The site on this Enterobacterales phage tail assembly protein asks a binder for two kinds of chemistry at once. Its loops mix positive and negative charges with backbone that can hydrogen-bond, while its helices present leucines and aromatic rings. A nanobody has to suit both, and compensate any polar group it strips of water.

The target sequence is: MTRPIKRGETMIDKVRITEAMSQPGSLRGLKLFDVVQSDVDSMIKLLPRVTEPQLTEVDIITMHSYDFGLLVSAAVSFLAPPSAR

The starting nanobody is: QVQLQQSGGGLVQAGGSLRLSCAASGRTSRVYIMGWFRQAPGKEREFVGGIILVIGSITYADSVRGRFTISRDDAKATVYLQMNSLKPEDTAVYYCATSDWLTVRFRAENFDIWGQGTQVTVSS

Structure prediction before any mutation:
């Protein structure tokens, strides 16, 4: 994270996308097309379901745009065929 | 699990070039960053350069900037370190490492999976 996220008395400076991203249940209520296209509103709802440490929607909407882009890119990479990576 | 297999390295005269390879196998879809580190005898392991694979952003240590180049072949899940204009002080065991943490800081503590190491020796 270029700008660490404040969580009470701690700072979050690294995040990962969890295996939940491989499960269709994590896309519940979202359109797959929007997720594949990195739709911002869809990503704000998706990332809290699939991040460790778990981020909130408030964390997502207030984070640095560069950091948001990293998380989005990592999450979307789970949807690519293995051979495309 | 991800495994890292290194290749390349060896002995070269100062001013020469070498290319190191780091091939990932296993669950490579979760390889988000790749870092190159080196350790000379009697010294701590130091960062050489790294890549944030999901966006293609590359960072180099100041001591190698302009001489070393990182590239990748996604079809082979391989990252390369091209080392040009080699100096005797570049002599070290070179390691590649990966992590599924998204961070912009290439600290050794952020890396979970390490290659076996490759000796690079630069003679004067």
């Amino acid at each position: 994270m270029t700008r660490p996220i404040k969580r009470g008395e701690t700072m979050i400076d690294k995040v990962r996308i969890t295996e939940a991203m491989s499960q269709p249940g994590s896309l519940r209520g979202l359109k797959l097309f929007d997720v594949v296209q990195s739709d911002v509103d869809s990503m704000i709802k998706l990332l809290p379901r699939v991040t460790e440490p778990q981020l909130t929607e408030v964390d997502i909407i207030t984070m640095h745009s560069y950091d948001f882009g990293l998380l989005v890119s990592a999450a979307v990479s789970f949807l690519a065929p293995p051979s495309a990576r | 699990q991800v495994q890292l297999q290194q290749s390349g390295g060896g002995l070269v005269q100062a001013g020469g070039s070498l290319r190191l390879s780091c091939a990932a196998s296993g669950r490579t879809s979760r390889v988000y960053i790749m870092g190159w580190f080196r350790q000379a005898p009697g010294k701590e392991r130091e960062f050489v350069g790294g890549i944030i694979l999901v966006i293609g952003s590359i960072t180099y240590a100041d001591s190698v900037r302009g001489r070393f180049t990182i590239s990748r072949d996604d079809a082979k899940a391989t990252v390369y370190l091209q080392m040009n204009s080699l100096k005797p002080e570049d002599t070290a065991v070179y390691y590649c490492a990966t992590s599924d943490w998204l961070t912009v800081r290439f600290r050794a503590e952020n890396f979970d999976i390490w290659g076996q190491g490759t000796q690079v020796t630069v003679s004067s």

Every structure and binding outcome here is a computer prediction about the interface, and none is a measurement. Numbering runs sequentially along each chain and follows no antibody scheme. Mutations are always in the binder, and each round is compared with the current lead, initially the starting nanobody.

What glutamate in place of Asp100 produces in the first round is essentially unaltered predicted binding. Either acid at this CDR3 position forms a salt bridge with target Arg16, so the pairing seems to tolerate an extra methylene. The lead keeps aspartate.

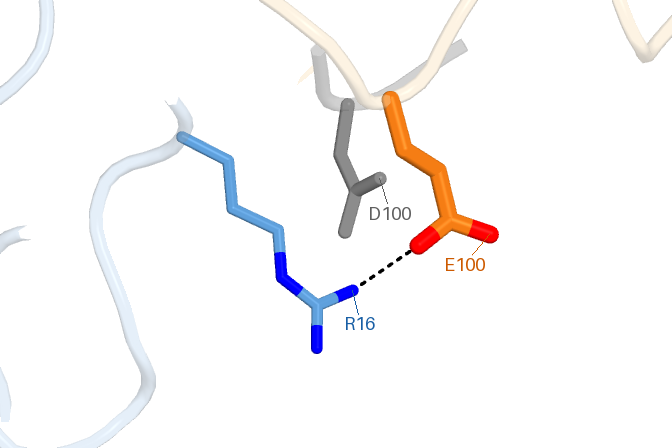
Glutamate in place of Asp100 beside target Arg16, with the old side chain gray, the new one orange and target residues blue. Throughout, dashed lines are the polar contacts of just the one model drawn; the discussion ignores those that don't recur across predictions.

Computed for threonine in place of Ser57, glycine in place of Asp100 and phenylalanine in place of Asn110: weaker binding. Ser57 in CDR2 only grazes target Tyr66, but Asp100 pairs with target Arg16, and Asn110 in CDR3 hydrogen-bonds to target Lys14. Losing those polar partners is a plausible cost, though the mutant cannot be placed reliably on the target. The lead stands.

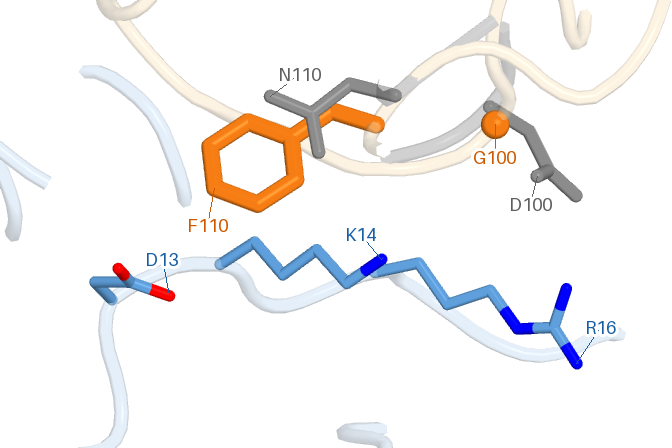
Phenylalanine in place of Asn110 and glycine in place of Asp100, with target Asp13, Lys14 and Arg16.

For phenylalanine in place of Val54 with aspartate in place of Ile55, predicted affinity is higher. In CDR2, Phe54 rests against target Leu70 and Ser73, which valine only brushes, and Asp55 adds a hydrogen bond to target Tyr66 while still lying against it. Either could be responsible, and both enter the lead.

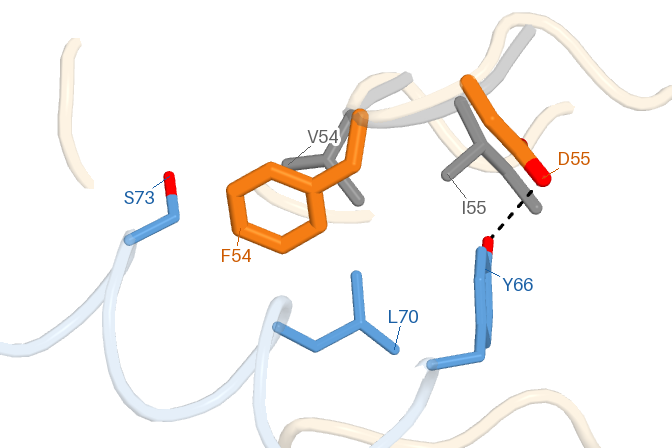
Phenylalanine in place of Val54 and aspartate in place of Ile55 near target Tyr66, Leu70 and Ser73, with the old binder superposed on the new pose.

When phenylalanine is introduced in place of Val104, the modelled complex is about as tight as before. Valine at this CDR3 position touches target Thr2, and the ring reaches Met1 and Leu70 too. Losses elsewhere, including the salt bridge from binder Arg107 to target Asp13, may cancel the benefit. Valine stays.

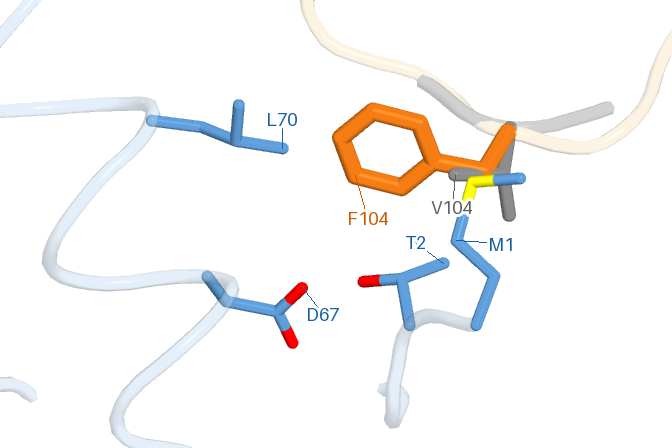
Phenylalanine in place of Val104, with target Met1, Thr2 and Leu70.

Valine in place of Thr103 produces tighter predicted binding and joins the lead. Threonine sits loosely near target Met1, Asp13 and Lys14, whereas valine packs against Lys14 and makes a main-chain hydrogen bond with Met1. Exchanging a hydroxyl for a methyl hardly alters size, so I suspect the less polar side chain helps CDR3 settle against the target's backbone.

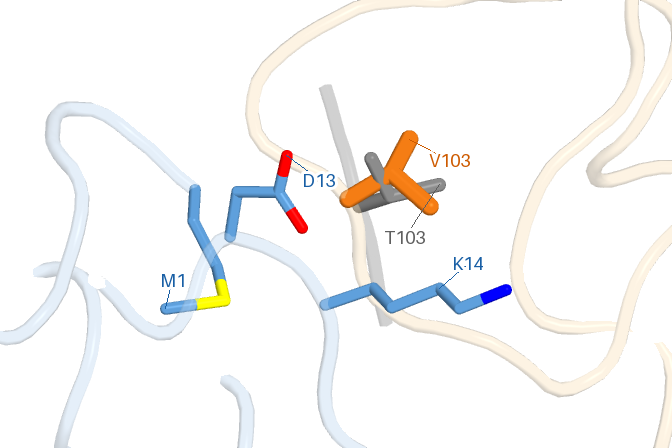
Valine in place of Thr103, with target Met1, Asp13 and Lys14.

The computed result for tyrosine in place of Ser29 is little change in binding. This CDR1 serine skims target Ser77, while tyrosine gains a hydrogen bond to it involving backbone and leans on target Phe78 and Arg85. The contacts do not explain why this brings no advantage. Serine is retained.

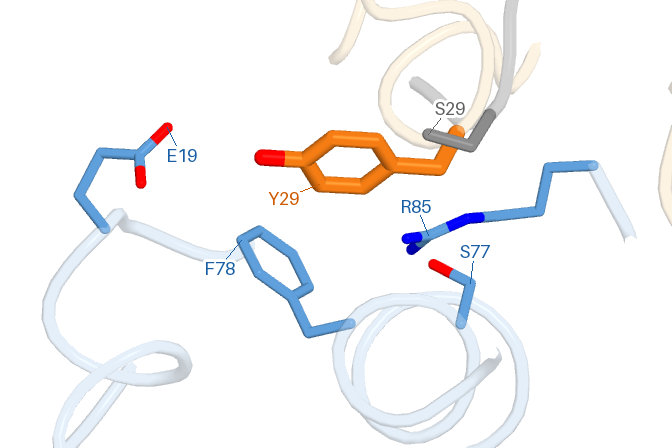
Tyrosine in place of Ser29, with target Ser77, Phe78 and Arg85.

For glutamine in place of Trp101, expected affinity is lower, and tryptophan stays. The CDR3 indole spreads over target Lys14, Val15, Arg16 and Glu52. Glutamine loses Glu52, and binder Asn110 loses its hydrogen bond to target Lys14. A broad ring probably covers the aliphatic stems of these charged residues better than a flexible amide.

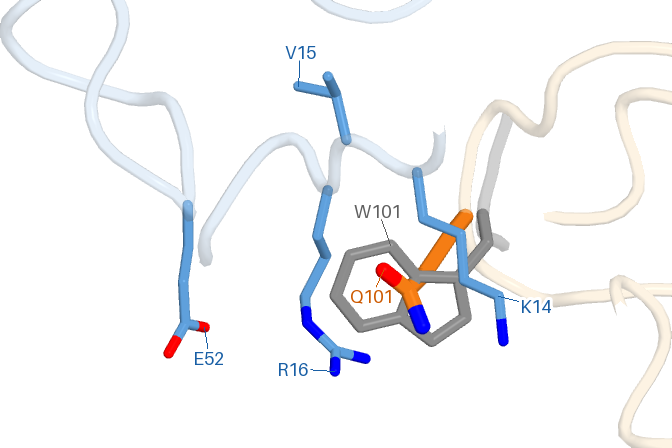
Glutamine in place of Trp101, with target Lys14, Val15, Arg16 and Glu52.

With serine in place of Arg30 and tyrosine in place of Trp101, the predicted complex is weaker, and neither is kept. Arg30 in CDR1 forms a salt bridge with target Glu19, hydrogen-bonds to the Ile17 backbone and lies against Phe78, all of which serine gives up. Tyr101 trades packing against target Glu52 for hydrogen bonds to it and Arg16. The missing arginine looks the likelier cost, but the two mutations are not separated.

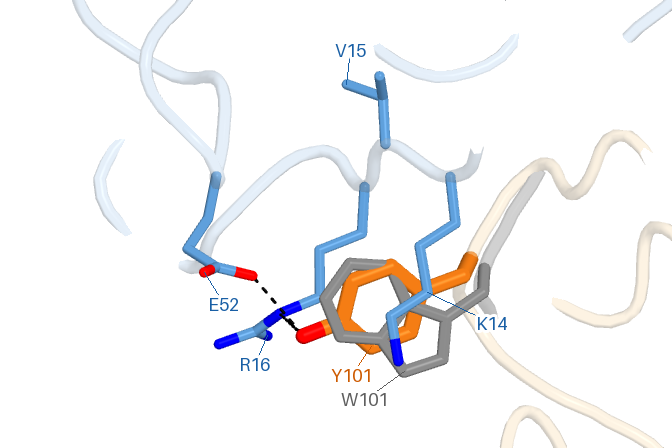
Tyrosine in place of Trp101, with target Lys14, Val15, Arg16 and Glu52.

What leucine in place of Asp100 produces is much weaker predicted binding, and it is dropped. Leucine cannot form the salt bridge to target Arg16, and no dependable bound arrangement emerges. Since glutamate is tolerated here, negative charge appears to be what matters.

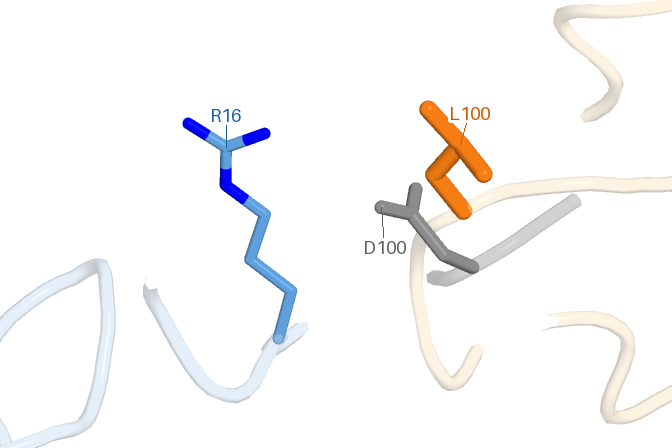
Leucine in place of Asp100, with target Arg16.

Computed for lysine in place of Arg27, isoleucine in place of Ser29 and serine in place of Asp55: much the same binding, so the lead holds. The two CDR1 positions have little or no contact before or after. Ser55 preserves the hydrogen bond and packing with target Tyr66, suggesting that this position can do without a charge.

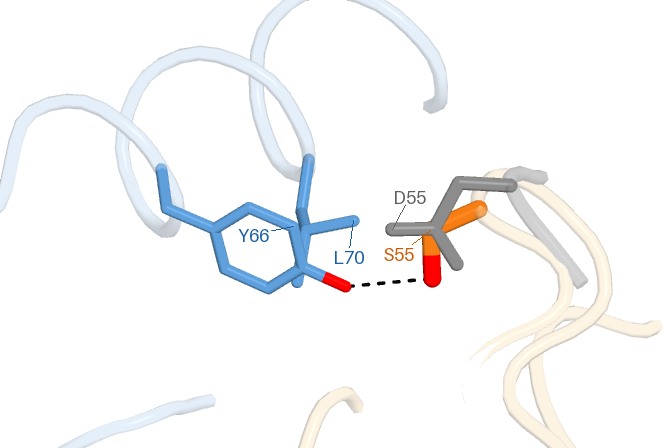
Serine in place of Asp55, with target Tyr66 and Leu70.

For valine in place of Phe54, predicted affinity is higher, and this reversion is adopted. Valine gives up target Ser73 but keeps Leu70, against which binder Asp55 now packs as well. The smaller side chain may let CDR2 seat more closely, and the earlier paired gain probably comes from Asp55.

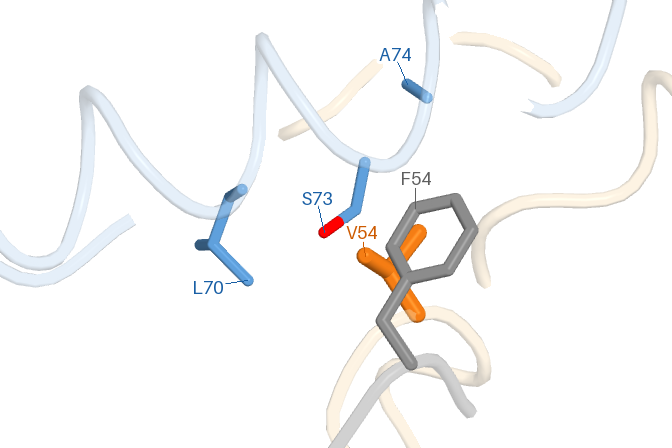
Valine in place of Phe54, with target Leu70, Ser73 and Ala74.

When glutamate in place of Trp101 and phenylalanine in place of Val104 are introduced, the modelled complex is far weaker, and both are discarded. Glu101 gains a salt bridge to target Lys14 but loses Glu52. Phe104 leaves target Arg3 and Pro4 for a wider surface including Ile5, Val15 and Leu71, while binder Val103 loses its main-chain bond to target Met1. Removing the indole and rearranging the loop may outweigh the many new contacts.

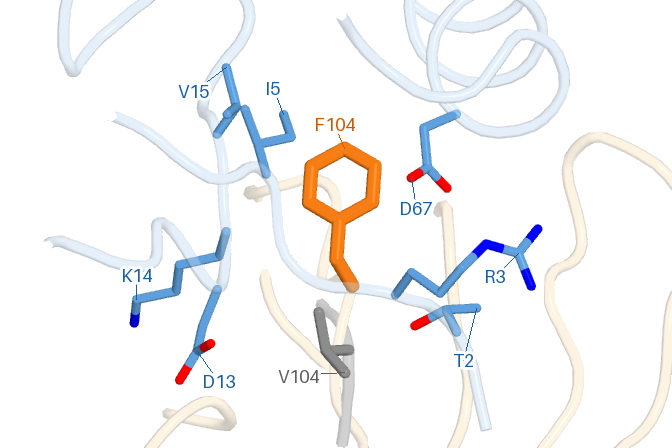
Phenylalanine in place of Val104, with target Thr2, Arg3, Ile5, Asp13 and Val15.

Aspartate in place of Asn110 yields tighter predicted binding and is carried forward. The hydrogen bond to target Lys14 becomes a salt bridge with added packing. Shape is nearly conserved and other contacts hold, so charge complementarity is the natural reading.

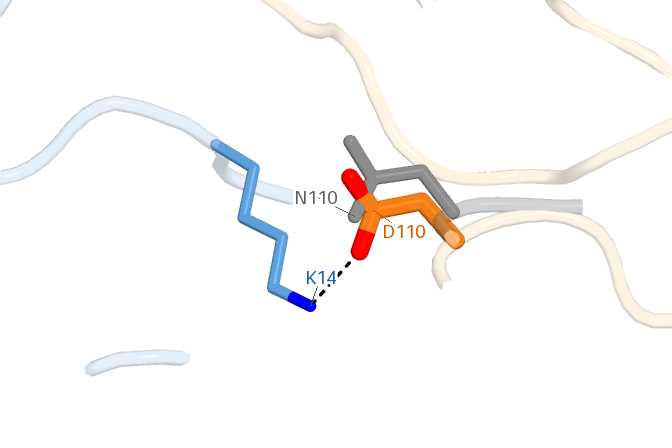
Aspartate in place of Asn110, with target Lys14.

The calculation for tyrosine in place of Trp101 with asparagine in place of Asp110 gives weaker binding, leaving the lead unchanged. Tyrosine covers the same target residues as tryptophan and adds a hydrogen bond to Glu52, but Asn110 scarcely reaches target Lys14. Given the previous round, the lost salt bridge could suffice to explain this.

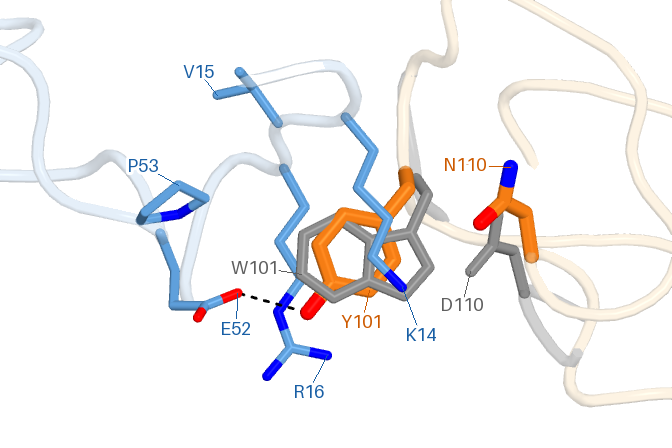
Tyrosine in place of Trp101 and asparagine in place of Asp110, with target Lys14, Arg16 and Glu52.

For glycine in place of Asp55, threonine in place of Val103 and asparagine in place of Asp110, predicted affinity is far lower, and none is kept. Gly55 lets go of target Tyr66 and Leu70. Thr103 bonds to the backbone of target Asp13 instead of Met1, and Asn110 offers target Lys14 only a hydrogen bond. The losses plausibly add up, in unknown proportions.

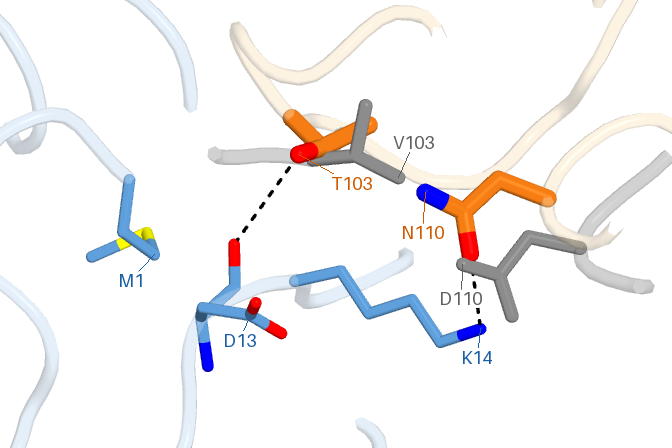
Threonine in place of Val103 and asparagine in place of Asp110, with target Met1, Asp13 and Lys14.

With alanine in place of Tyr32, asparagine in place of Ile52 and tyrosine in place of Trp101, the modelled complex is tighter, and this becomes the current lead. Ala32 in CDR1 surrenders hydrogen bonds to target Ala74 and Ser77, and binder position 52 in CDR2 remains marginal to the interface. Tyr101 keeps the indole's packing partners and hydrogen-bonds to target Glu52. That may help, but the contacts do not readily explain a net gain or single out one mutation.

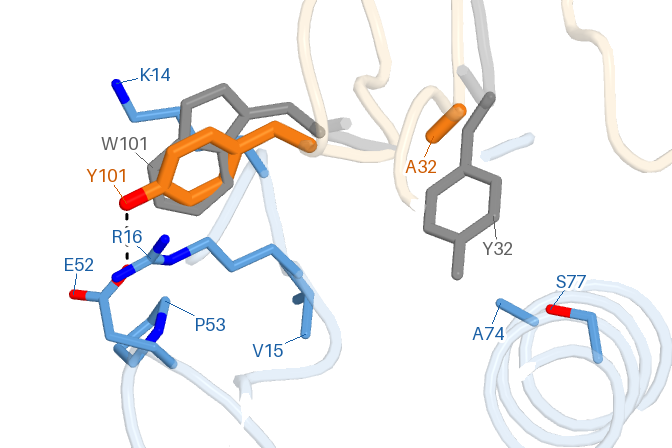
Tyrosine in place of Trp101 and alanine in place of Tyr32, with target Lys14, Arg16, Glu52, Ala74 and Ser77.

What glycine in place of Asp55 and threonine in place of Val103 produce is much weaker predicted binding, so the lead stands. The hydrogen bonds to target Tyr66 and Met1 vanish again, and binder Val104 slips off target Arg3 and Pro4. Asp110 is present this time, so the pair appears costly in itself.

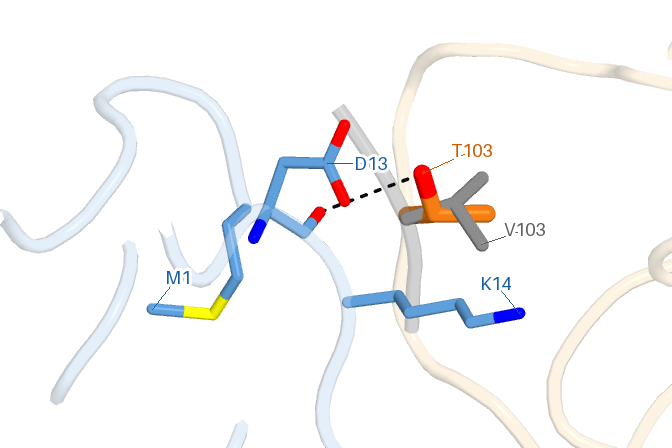
Threonine in place of Val103, with target Met1, Asp13 and Lys14.

Computed for phenylalanine in place of Leu102: roughly unaltered binding, and leucine remains. Both CDR3 residues touch target Met1 and Leu70 and pair with the Val15 backbone. The ring adds target Leu71 and Ala74, but binder Asp100 loses its salt bridge to target Arg16, perhaps an even trade.

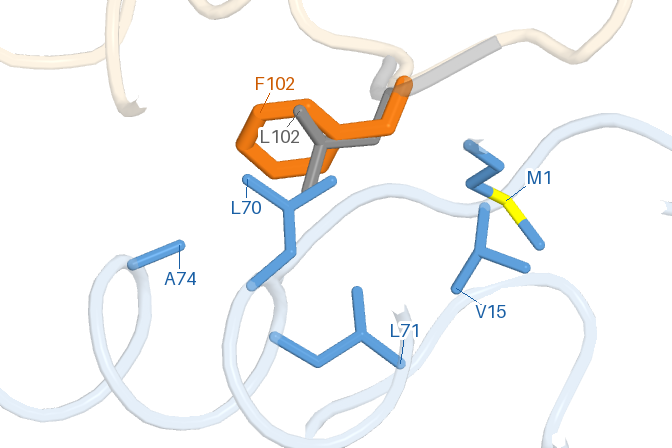
Phenylalanine in place of Leu102, with target Met1, Val15, Leu70, Leu71 and Ala74.

The best design overall comes from the sixteenth round and differs from the start by Ala32, Asn52, Asp55, Tyr101, Val103 and Asp110. It is predicted to bind far better than the starting nanobody, through a confidently modelled interface.

Its sequence is: QVQLQQSGGGLVQAGGSLRLSCAASGRTSRVAIMGWFRQAPGKEREFVGGINLVDGSITYADSVRGRFTISRDDAKATVYLQMNSLKPEDTAVYYCATSDYLVVRFRAEDFDIWGQGTQVTVSS

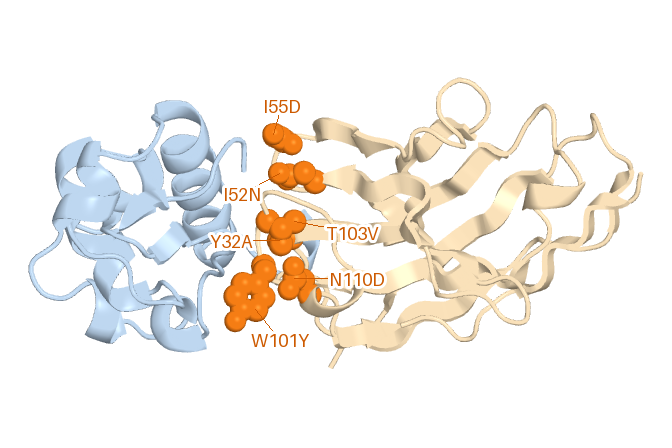
The whole final complex, with the target pale blue, the binder pale orange and side chains that differ from the start as orange spheres.

The predictions favor a binder whose CDR3 pairs with the backbone of target Met1, Asp13 and Val15, here through Leu102, Val103 and Val104. Around that stretch they favor acids at binder positions 100 and 110 to meet target Arg16 and Lys14, and an aromatic ring at 101 to cover those residues and reach target Glu52. Binder Arg30 and Arg107 supply opposite charges for target Glu19 and Asp13, although neither is tested alone. Against target Tyr66 and Leu70, the preference is for a compact valine at binder position 54 and a small hydrogen-bonding side chain at 55.

They disfavor removing either CDR3 acid, putting a flexible polar chain at 101, and returning to threonine at 103, particularly alongside glycine at 55. Added aromatic bulk at 29, 54, 102 or 104 touches more of the target without improving predicted binding, so matched charges and backbone pairing look like the better investment at this site.